Scientist: The target is a Sel1 repeat family protein from Pseudomonadaceae: MRTLNVSSFIFGLAIHCAPVFASTLSPAAEQHYEQARSSLEQAQQMLADSKGFSAGKLEVVIDNANAELQKATELGHPAAAFFQARLILNMPGSDTEKRSQACSLLESWAEKGFVAAAVMNFRKCDRSYLRFDDASPEHQAVLRALSSSLAGSDPAQAHYPFPQDASQCFGAGATEIVALSQAQFRAEAEYILGSTQQPEDADTAKRLVAWLDASADHGCQMAMDPRPFLRKLSGNQ

The starting design is a 72-residue minibinder: MTEEEFIKEHLETLRRILVTLGSQGVPPEAILRAIVEYLIEKNGDDDFDEDELEDEVKDDLRDEGFDDEFFD

Predicted starting complex, target first:
Amino acid sequence: MRTLNVSSFIFGLAIHCAPVFASTLSPAAEQHYEQARSSLEQAQQMLADSKGFSAGKLEVVIDNANAELQKATELGHPAAAFFQARLILNMPGSDTEKRSQACSLLESWAEKGFVAAAVMNFRKCDRSYLRFDDASPEHQAVLRALSSSLAGSDPAQAHYPFPQDASQCFGAGATEIVALSQAQFRAEAEYILGSTQQPEDADTAKRLVAWLDASADHGCQMAMDPRPFLRKLSGNQ
Amino acid sequence: MTEEEFIKEHLETLRRILVTLGSQGVPPEAILRAIVEYLIEKNGDDDFDEDELEDEVKDDLRDEGFDDEFFD
């Protein structure tokens, strides 16, 4: 027998393992997430039922949904992690450790290409008074996570759209929650990268203009502002 | 029992409903109606006015630190 059979066997195993990691969650993680989504749909149907609903049943359905989201998150489900982090970060009075863990979870997923997690990390974990301080390590970490989220495949691609609070690109007002596609979240991330850094020199200004132009090309209304002083500094008229 | 005392008795359940549905992007108006209907079912024989109950729920959630933007 020729060595080709051994080479094909080894090559086939490596290919099989690599694609599964890049695009596929464990069946258990997906099943827990789907159960949570089903329970939340059931809760919404109960609320819409003109015949009323059982208060005890609603509470059970909500508790089941949260338990299933937690299980899916523990199994590495990116969409479950997004919603669990959103739950923690929107809860007034959540302790500092839980908030820090939620922010670390979002940053970790952003580094893996999950752009909605990167945008939420900016919105909920990057304090606004640090956003224009180039010495701020917190803001710089947020910018790196945003850049990383744009460089690779999105592990949550199949689970878009996701909710975005007060969208800078696609919202009508500060209190609006909009469901954004993956492409729309990319435009949000590009806008943040282009609009939350100081143009220290012409090379920096060129990079900021490039981000804003990409964001505008993807439909971001806030990125369409001509910004003549930034463009002049960049040398791009 | 006053409406305020009644709402506070259920406050932990209300928080779970609010934050769970909110984390899914359910509009705040729909969440508030869900909370009020939950409390009406739990009310038993008390005859709280639905509109007064809704206003009390908003006030109590604000006291718990939920943002005014949530109720717009």
């Amino acid at each position: 027998m020729r060595t080709l059979n051994v080479s094909s066997f080894i090559f086939g195993l490596a290919i099989h393992c690599a694609p599964v990691f890049a695009s596929t969650l464990s069946p258990a993680a997906e099943q827990h997430y789907e159960q949570a989504r089903s329970s939340l749909e059931q809760a919404q149907q109960m609320l819409a039922d003109s015949k009323g609903f059982s208060a005890g049943k609603l509470e059970v359905v909500i508790d089941n949904a949260n338990a299933e989201l937690q299980k899916a998150t523990e199994l590495g489900h990116p969409a479950a992690a997004f919603f669990q982090a959103r739950l923690i970060l929107n809860m007034p009075g959540s302790d500092t450790e839980k908030r820090s863990q939620a922010c670390s979870l979002l940053e970790s997923w952003a580094e893996k290409g999950f752009v909605a997690a990167a945008v939420m990390n900016f919105r909920k974990c990057d304090r606004s008074y640090l956003r224009f301080d180039d010495a701020s390590p917190e803001h710089q970490a947020v910018l790196r996570a945003l850049s990383s989220s744009l460089a690779g495949s999105d592990p949550a691609q199949a689970h878009y759209p996701f909710p975005q609070d007060a969208s800078q690109c696609f919202g009508a007002g500060a209190t609006e929650i909009v469901a954004l596609s993956q492409a729309q979240f990319r435009a949000e991330a590009e806008y943040i990268l282009g609009s939350t850094q100081q143009p220290e020199d012409a090379d920096t200004a060129k990079r900021l203009v490039a981000w804003l132009d990409a964001s505008a090309d993807h439909g971001c209304q806030m990125a369409m502002d001509p910004r003549p002083f930034l463009r002049k500094l960049s040398g791009n008229q | 029992m006053t409406e305020e005392e009644f709402i506070k008795e259920h406050l932990e359940t209300l928080r779970r409903i609010l934050v769970t549905l909110g984390s899914q992007g359910v509009p705040p108006e729909a969440i508030l109606r869900a909370i009020v209907e939950y409390l009406i079912e739990k009310n038993g024989d008390d005859d709280f006015d639905e509109d007064e109950l809704e206003d009390e729920v908003k006030d109590d959630l604000r006291d718990e630190g939920f943002d005014d933007e949530f109720f717009d």

What is the site like?

Colleague: It is mostly helical, mixing hydrophobic, polar and charged side chains. The structures and binding effects here are all computed, with nothing measured. The starting binder has no reliable pose and serves as our first reference, meaning the best design so far.

Scientist: Should I expect V26L, in a binder loop with no known contacts, to leave binding intact or change it?

Colleague: Change it, for the worse, by prediction. The pose remains uncertain, so contacts can't say why.

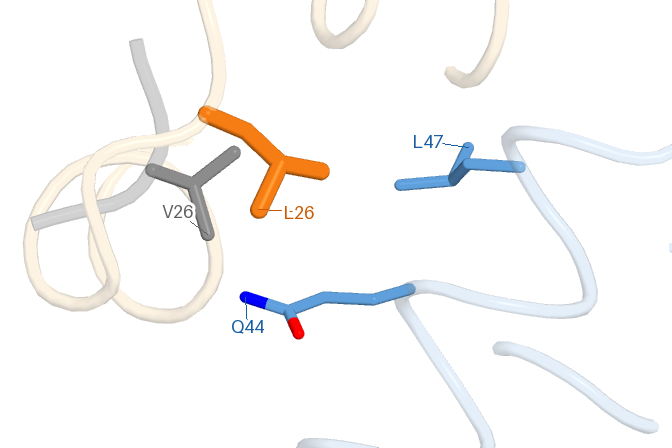
V26L near target Q44 and L47, with the old side chain gray, the new one orange and target residues blue. Each close-up shows one of several predicted models, with close polar atoms joined by dashes; only those that persist from model to model count as bonds in the text.

Scientist: Would R16M, T20S and G25V together, two in helix 1 and one in the loop, make the binder better?

Colleague: Probably not; it looks worse. There is still no dependable pose, and no single mutation can be blamed.

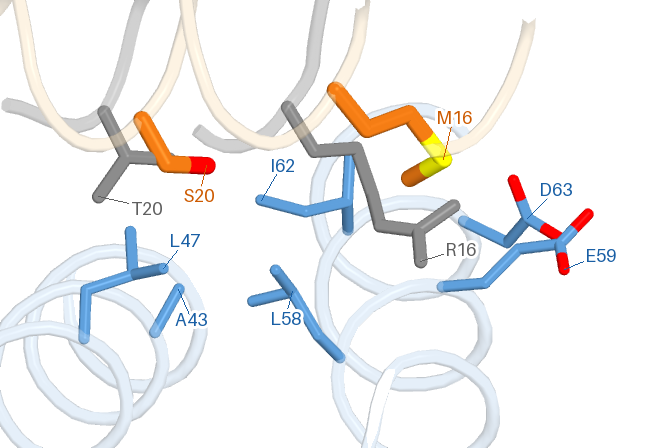
T20S and R16M near target L47, I62 and D63, with the old binder laid onto the new pose.

Scientist: Quick sanity check on S23T and Q24A in helix 1, plus E37R in helix 2: gain, loss, or wash?

Colleague: A large predicted gain, and our new reference. A confident pose appears. T23 rests against target F83, R86 and L87, its backbone hydrogen-bonding to R86. A24 meets target L40, while R37 lies against target S50 and F53. Compact side chains may let helix 1 sit close, but the three mutations share the credit.

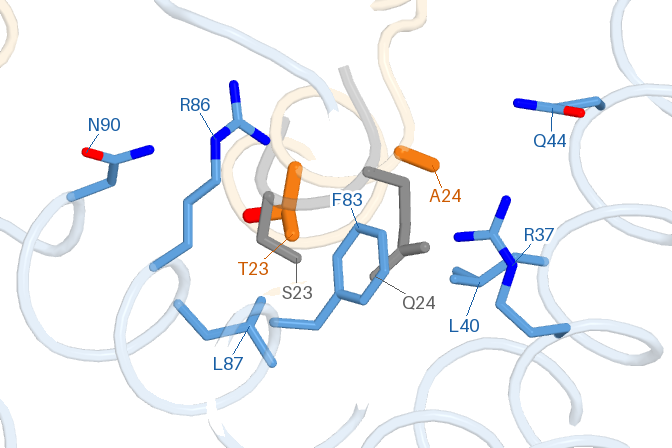
S23T and Q24A with target residues including L40, F83, R86 and L87.

Scientist: Binder V26 now touches target Q44. Say what V26Y does to the interaction.

Colleague: It loosens it sharply in the model. Tyrosine keeps that contact and adds a hydrogen bond to the backbone of target L40. Since leucine also fared worse, this loop may have little room beyond valine.

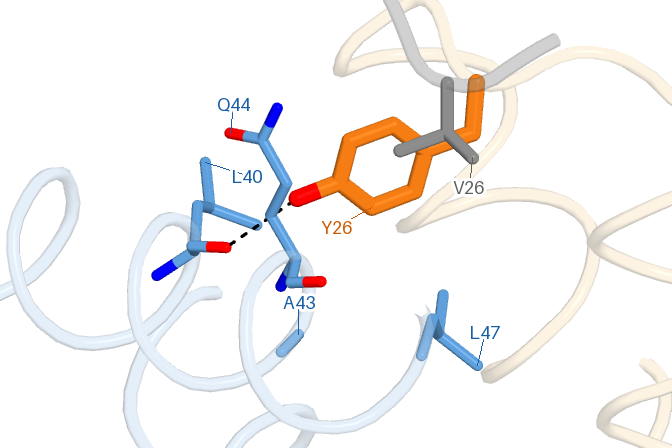
V26Y near target L40, A43, Q44 and L47.

Scientist: Binder G22, in helix 1, makes a backbone hydrogen bond to target R86. Should I expect G22L to change binding?

Colleague: Yes, much for the better, by prediction, so it joins the reference. The bond stays, L22 contacts target N90, and binder T23 gains a hydrogen bond to N90. Leucine favors a helix more than glycine does, which may steady this stretch.

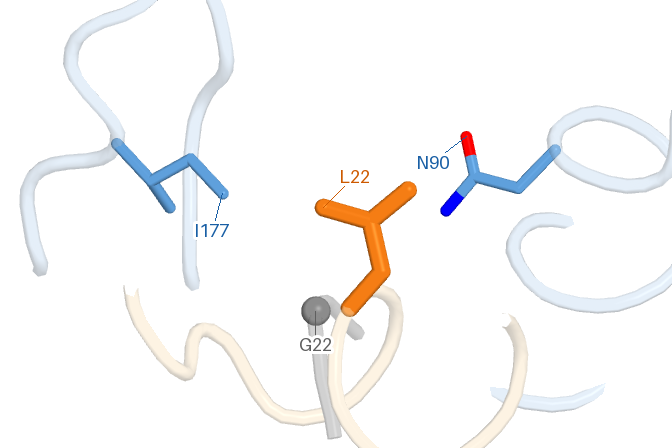
G22L near target N90 and I177.

Scientist: Binder R16 forms a salt bridge with target D63. Would R16A make the binder better?

Colleague: Probably not; it looks worse. Alanine only grazes target I62, and losing the charge pair is the likely cost.

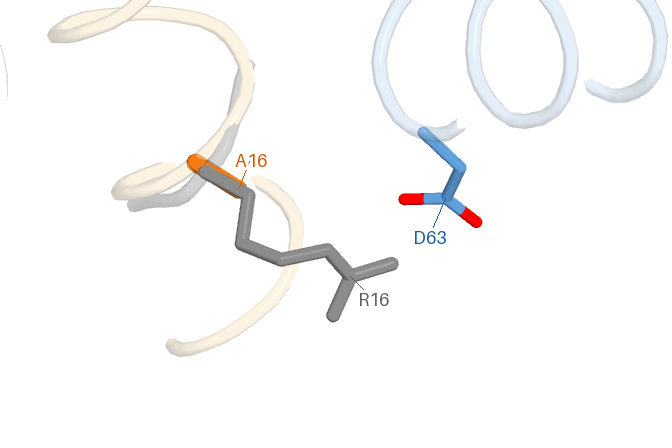
R16A beside target D63.

Scientist: Binder F70 sits in a loop without lasting target contact. F70L: gain, loss, or wash?

Colleague: A predicted gain, and the reference takes it on. Leucine makes no lasting contact either, so the interface doesn't explain it.

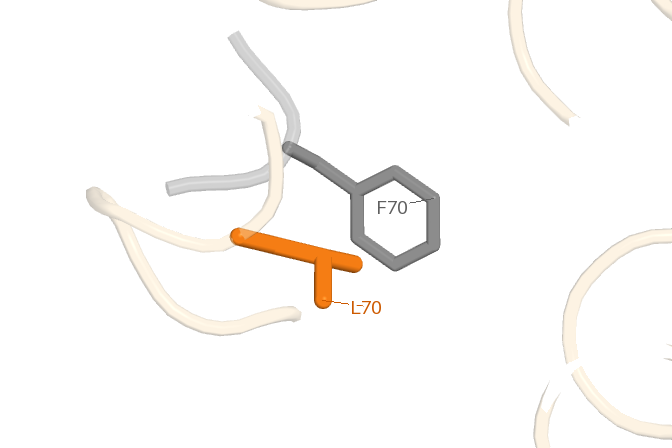
F70L, with no target residue close enough to draw.

Scientist: Binder I7, in helix 1, is also off the interface. Say what I7T does.

Colleague: It loosens the modelled interaction. Threonine stays off the target too; perhaps a smaller, polar residue supports the binder's fold less well.

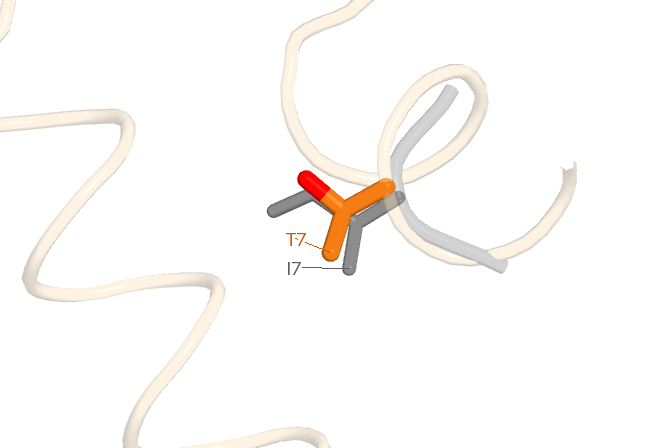
I7T, with no target residue nearby.

Scientist: Binder A30, in helix 2, just brushes target L47. Should I expect A30D to leave binding intact?

Colleague: Yes, predicted binding is about the same, and the reference stays. Aspartate also only brushes L47, so its charge probably remains exposed to water.

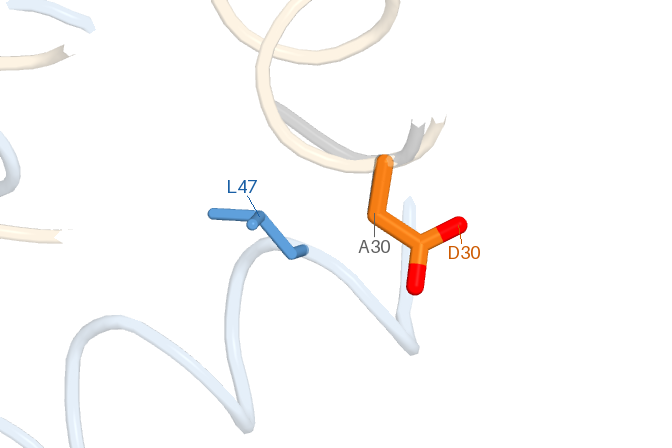
A30D beside target L47.

Scientist: Binder R15, in helix 1, leans on target M91. Would R15K make the binder better?

Colleague: Probably not; it looks unchanged. Lysine keeps the contact, plausibly through a similar flexible carbon chain. Binder R37 loses its hydrogen bond to the backbone of target L47, at no evident cost.

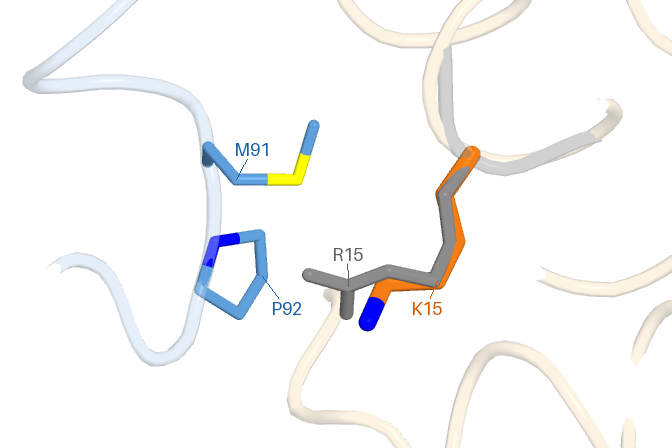
R15K near target M91 and P92.

Scientist: Binder Y38, in helix 2, touches target A55 and E59 and hydrogen-bonds to E59. Y38H: gain, loss, or wash?

Colleague: A predicted loss. Histidine keeps all of that and adds target F53, so the contacts offer no clear reason. Tyrosine's larger ring may simply fit better.

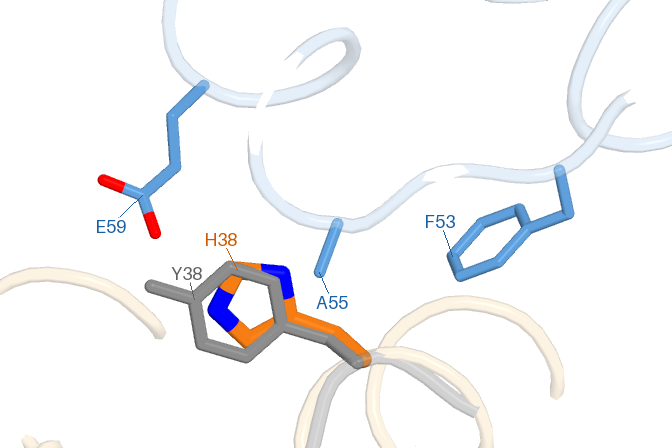
Y38H near target F53, A55 and E59.

Scientist: Binder R62, in helix 3, has no regular target partner. Say what R62K does.

Colleague: Nothing notable; the modelled interaction holds. Lysine keeps the charge and likewise finds no partner.

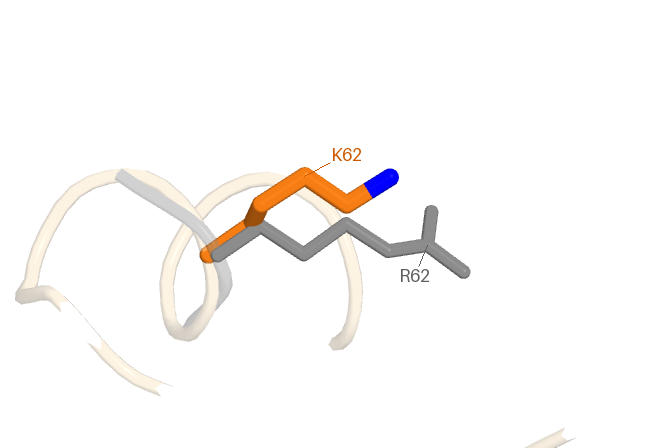
R62K, with no target residue in view.

Scientist: Binder V19, in helix 1, nestles against target L87, N90 and M91. Should I expect V19S to change binding?

Colleague: Yes, for the worse, by prediction. Serine still touches N90 and M91, but trades packing against L87 for a hydrogen bond to its backbone. Other contacts shift, with binder I17 gaining target I62 and binder L21 losing it. This largely greasy patch probably prefers valine's methyl groups to a hydroxyl.

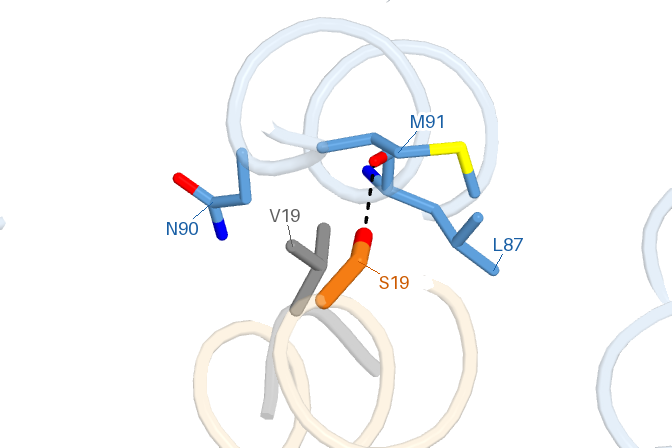
V19S near target L87, N90 and M91.

Scientist: Back to binder R15, against target M91. Would R15F make the binder better?

Colleague: Probably not; it looks far worse. The ring hardly reaches M91, and binder T23 loses its hydrogen bond to target N90. Given that lysine was tolerated, the position seems to want length and flexibility, perhaps also positive charge.

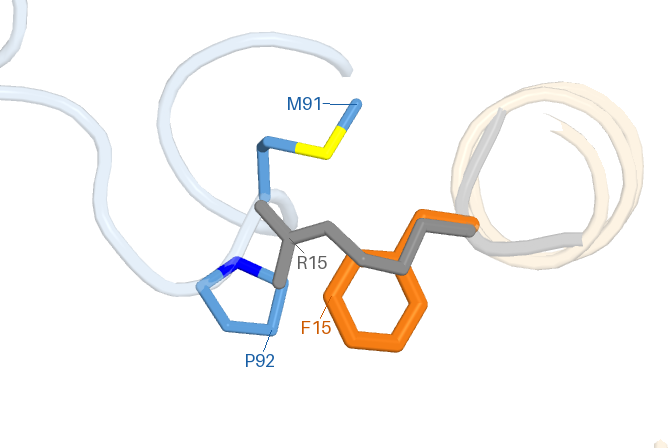
R15F near target M91 and P92.

Scientist: Binder L22 hydrogen-bonds to target R86 through its backbone. L22Q: gain, loss, or wash?

Colleague: A predicted loss. Glutamine keeps that bond and touches target N90, but the bond from binder T23 to N90 disappears. Glycine lacked it too, so leucine may help position its neighbor.

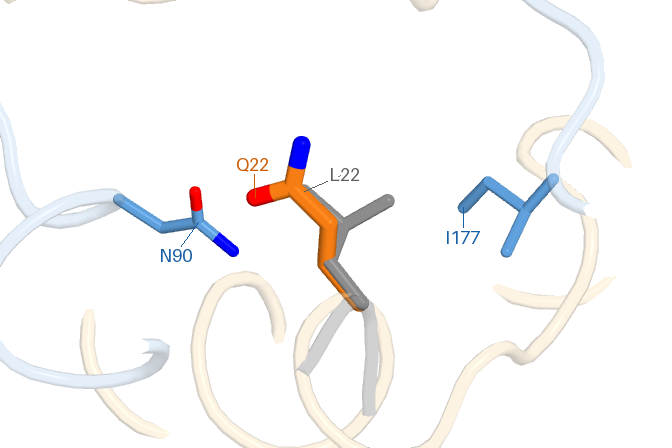
L22Q near target N90 and I177.

Scientist: Binder E50, in helix 3, makes no sustained target contact. Say what E50P does.

Colleague: Nothing notable is predicted. Proline also stays clear of the target. It often disrupts helices, but may be tolerated here, near this helix's start.

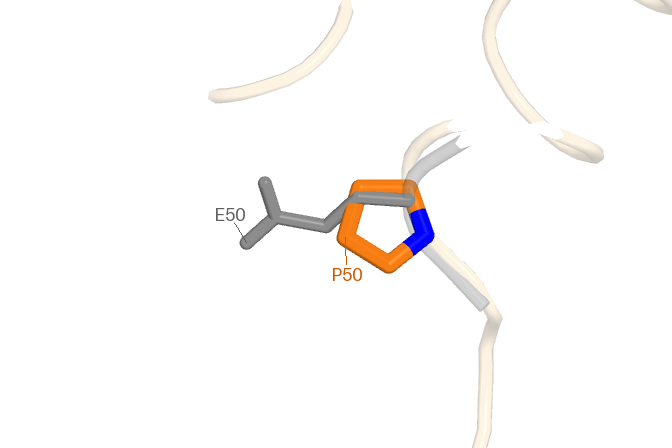
E50P, with no target residue within drawing range.

Scientist: Binder F6 is off the interface, R15 touches target M91, and A34, in helix 2, touches target L47. Should I expect F6A, R15K and A34L together to change binding?

Colleague: No, predicted binding stays about level, and the reference stands. A6 remains off the target, K15 keeps M91, and L34 spreads across target M46, L47 and F53. Meanwhile binder L21 loses L47, and binder R37 moves its hydrogen bond from the backbone of L47 to that of M46. Gains and losses may cancel, though the mutations' effects can't be fully separated.

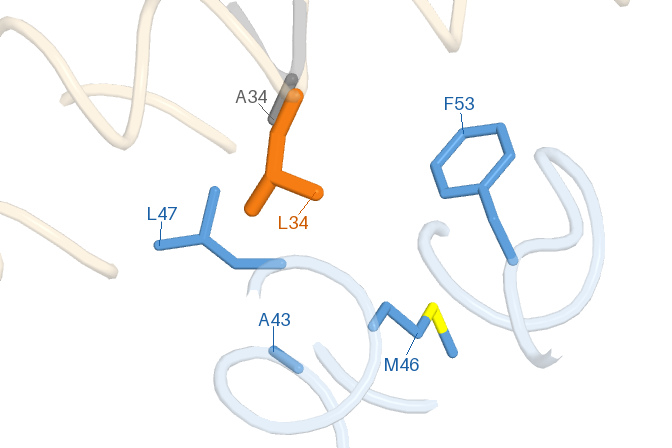
A34L near target A43, M46, L47 and F53.

Scientist: Which design comes out best?

Colleague: The one carrying G22L, S23T, Q24A, E37R and F70L. It has a confident modelled interface and is predicted to bind far better than the start: MTEEEFIKEHLETLRRILVTLLTAGVPPEAILRAIVRYLIEKNGDDDFDEDELEDEVKDDLRDEGFDDELFD

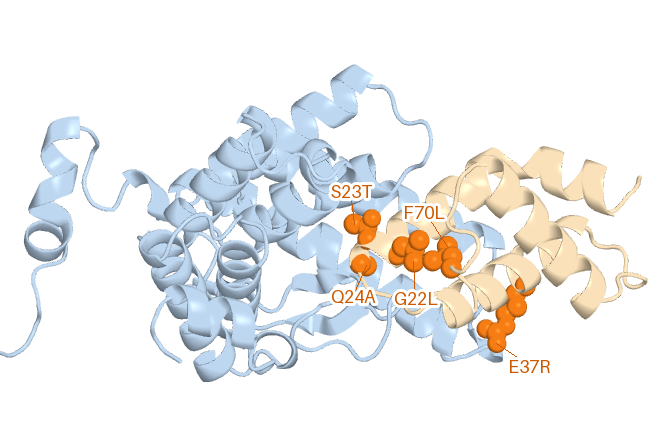
The final complex, target pale blue and binder pale orange, with side chains that differ from the start as orange spheres.

Scientist: So what does this target want from a binder?

Colleague: The predictions favor an interface carried by the binder's first two helices. In helix 1, they favor hydrophobic V19 against target L87 and M91, leucine at 22, and the compact T23 and A24 against target F83, R86, L87 and L40. Those two arrived together with R37, so their separate worth is unknown. Binder position 16 suits arginine, pairing with target D63, and 15 suits arginine or lysine against target M91. Binder I17 and L21 cover target L58, L47 and I62, though neither was varied.

In helix 2, the predictions favor tyrosine at 38, against target A55 and E59. Binder R37 lies along target S50 and F53, and binder K42 forms a salt bridge with target E59.

Away from the interface, they favor keeping I7 and placing leucine at 70. They argue against larger residues at binder position 26, phenylalanine at 15, and serine at 19 or glutamine at 22. An added hydrogen bond or contact is not enough if the side chain fits poorly.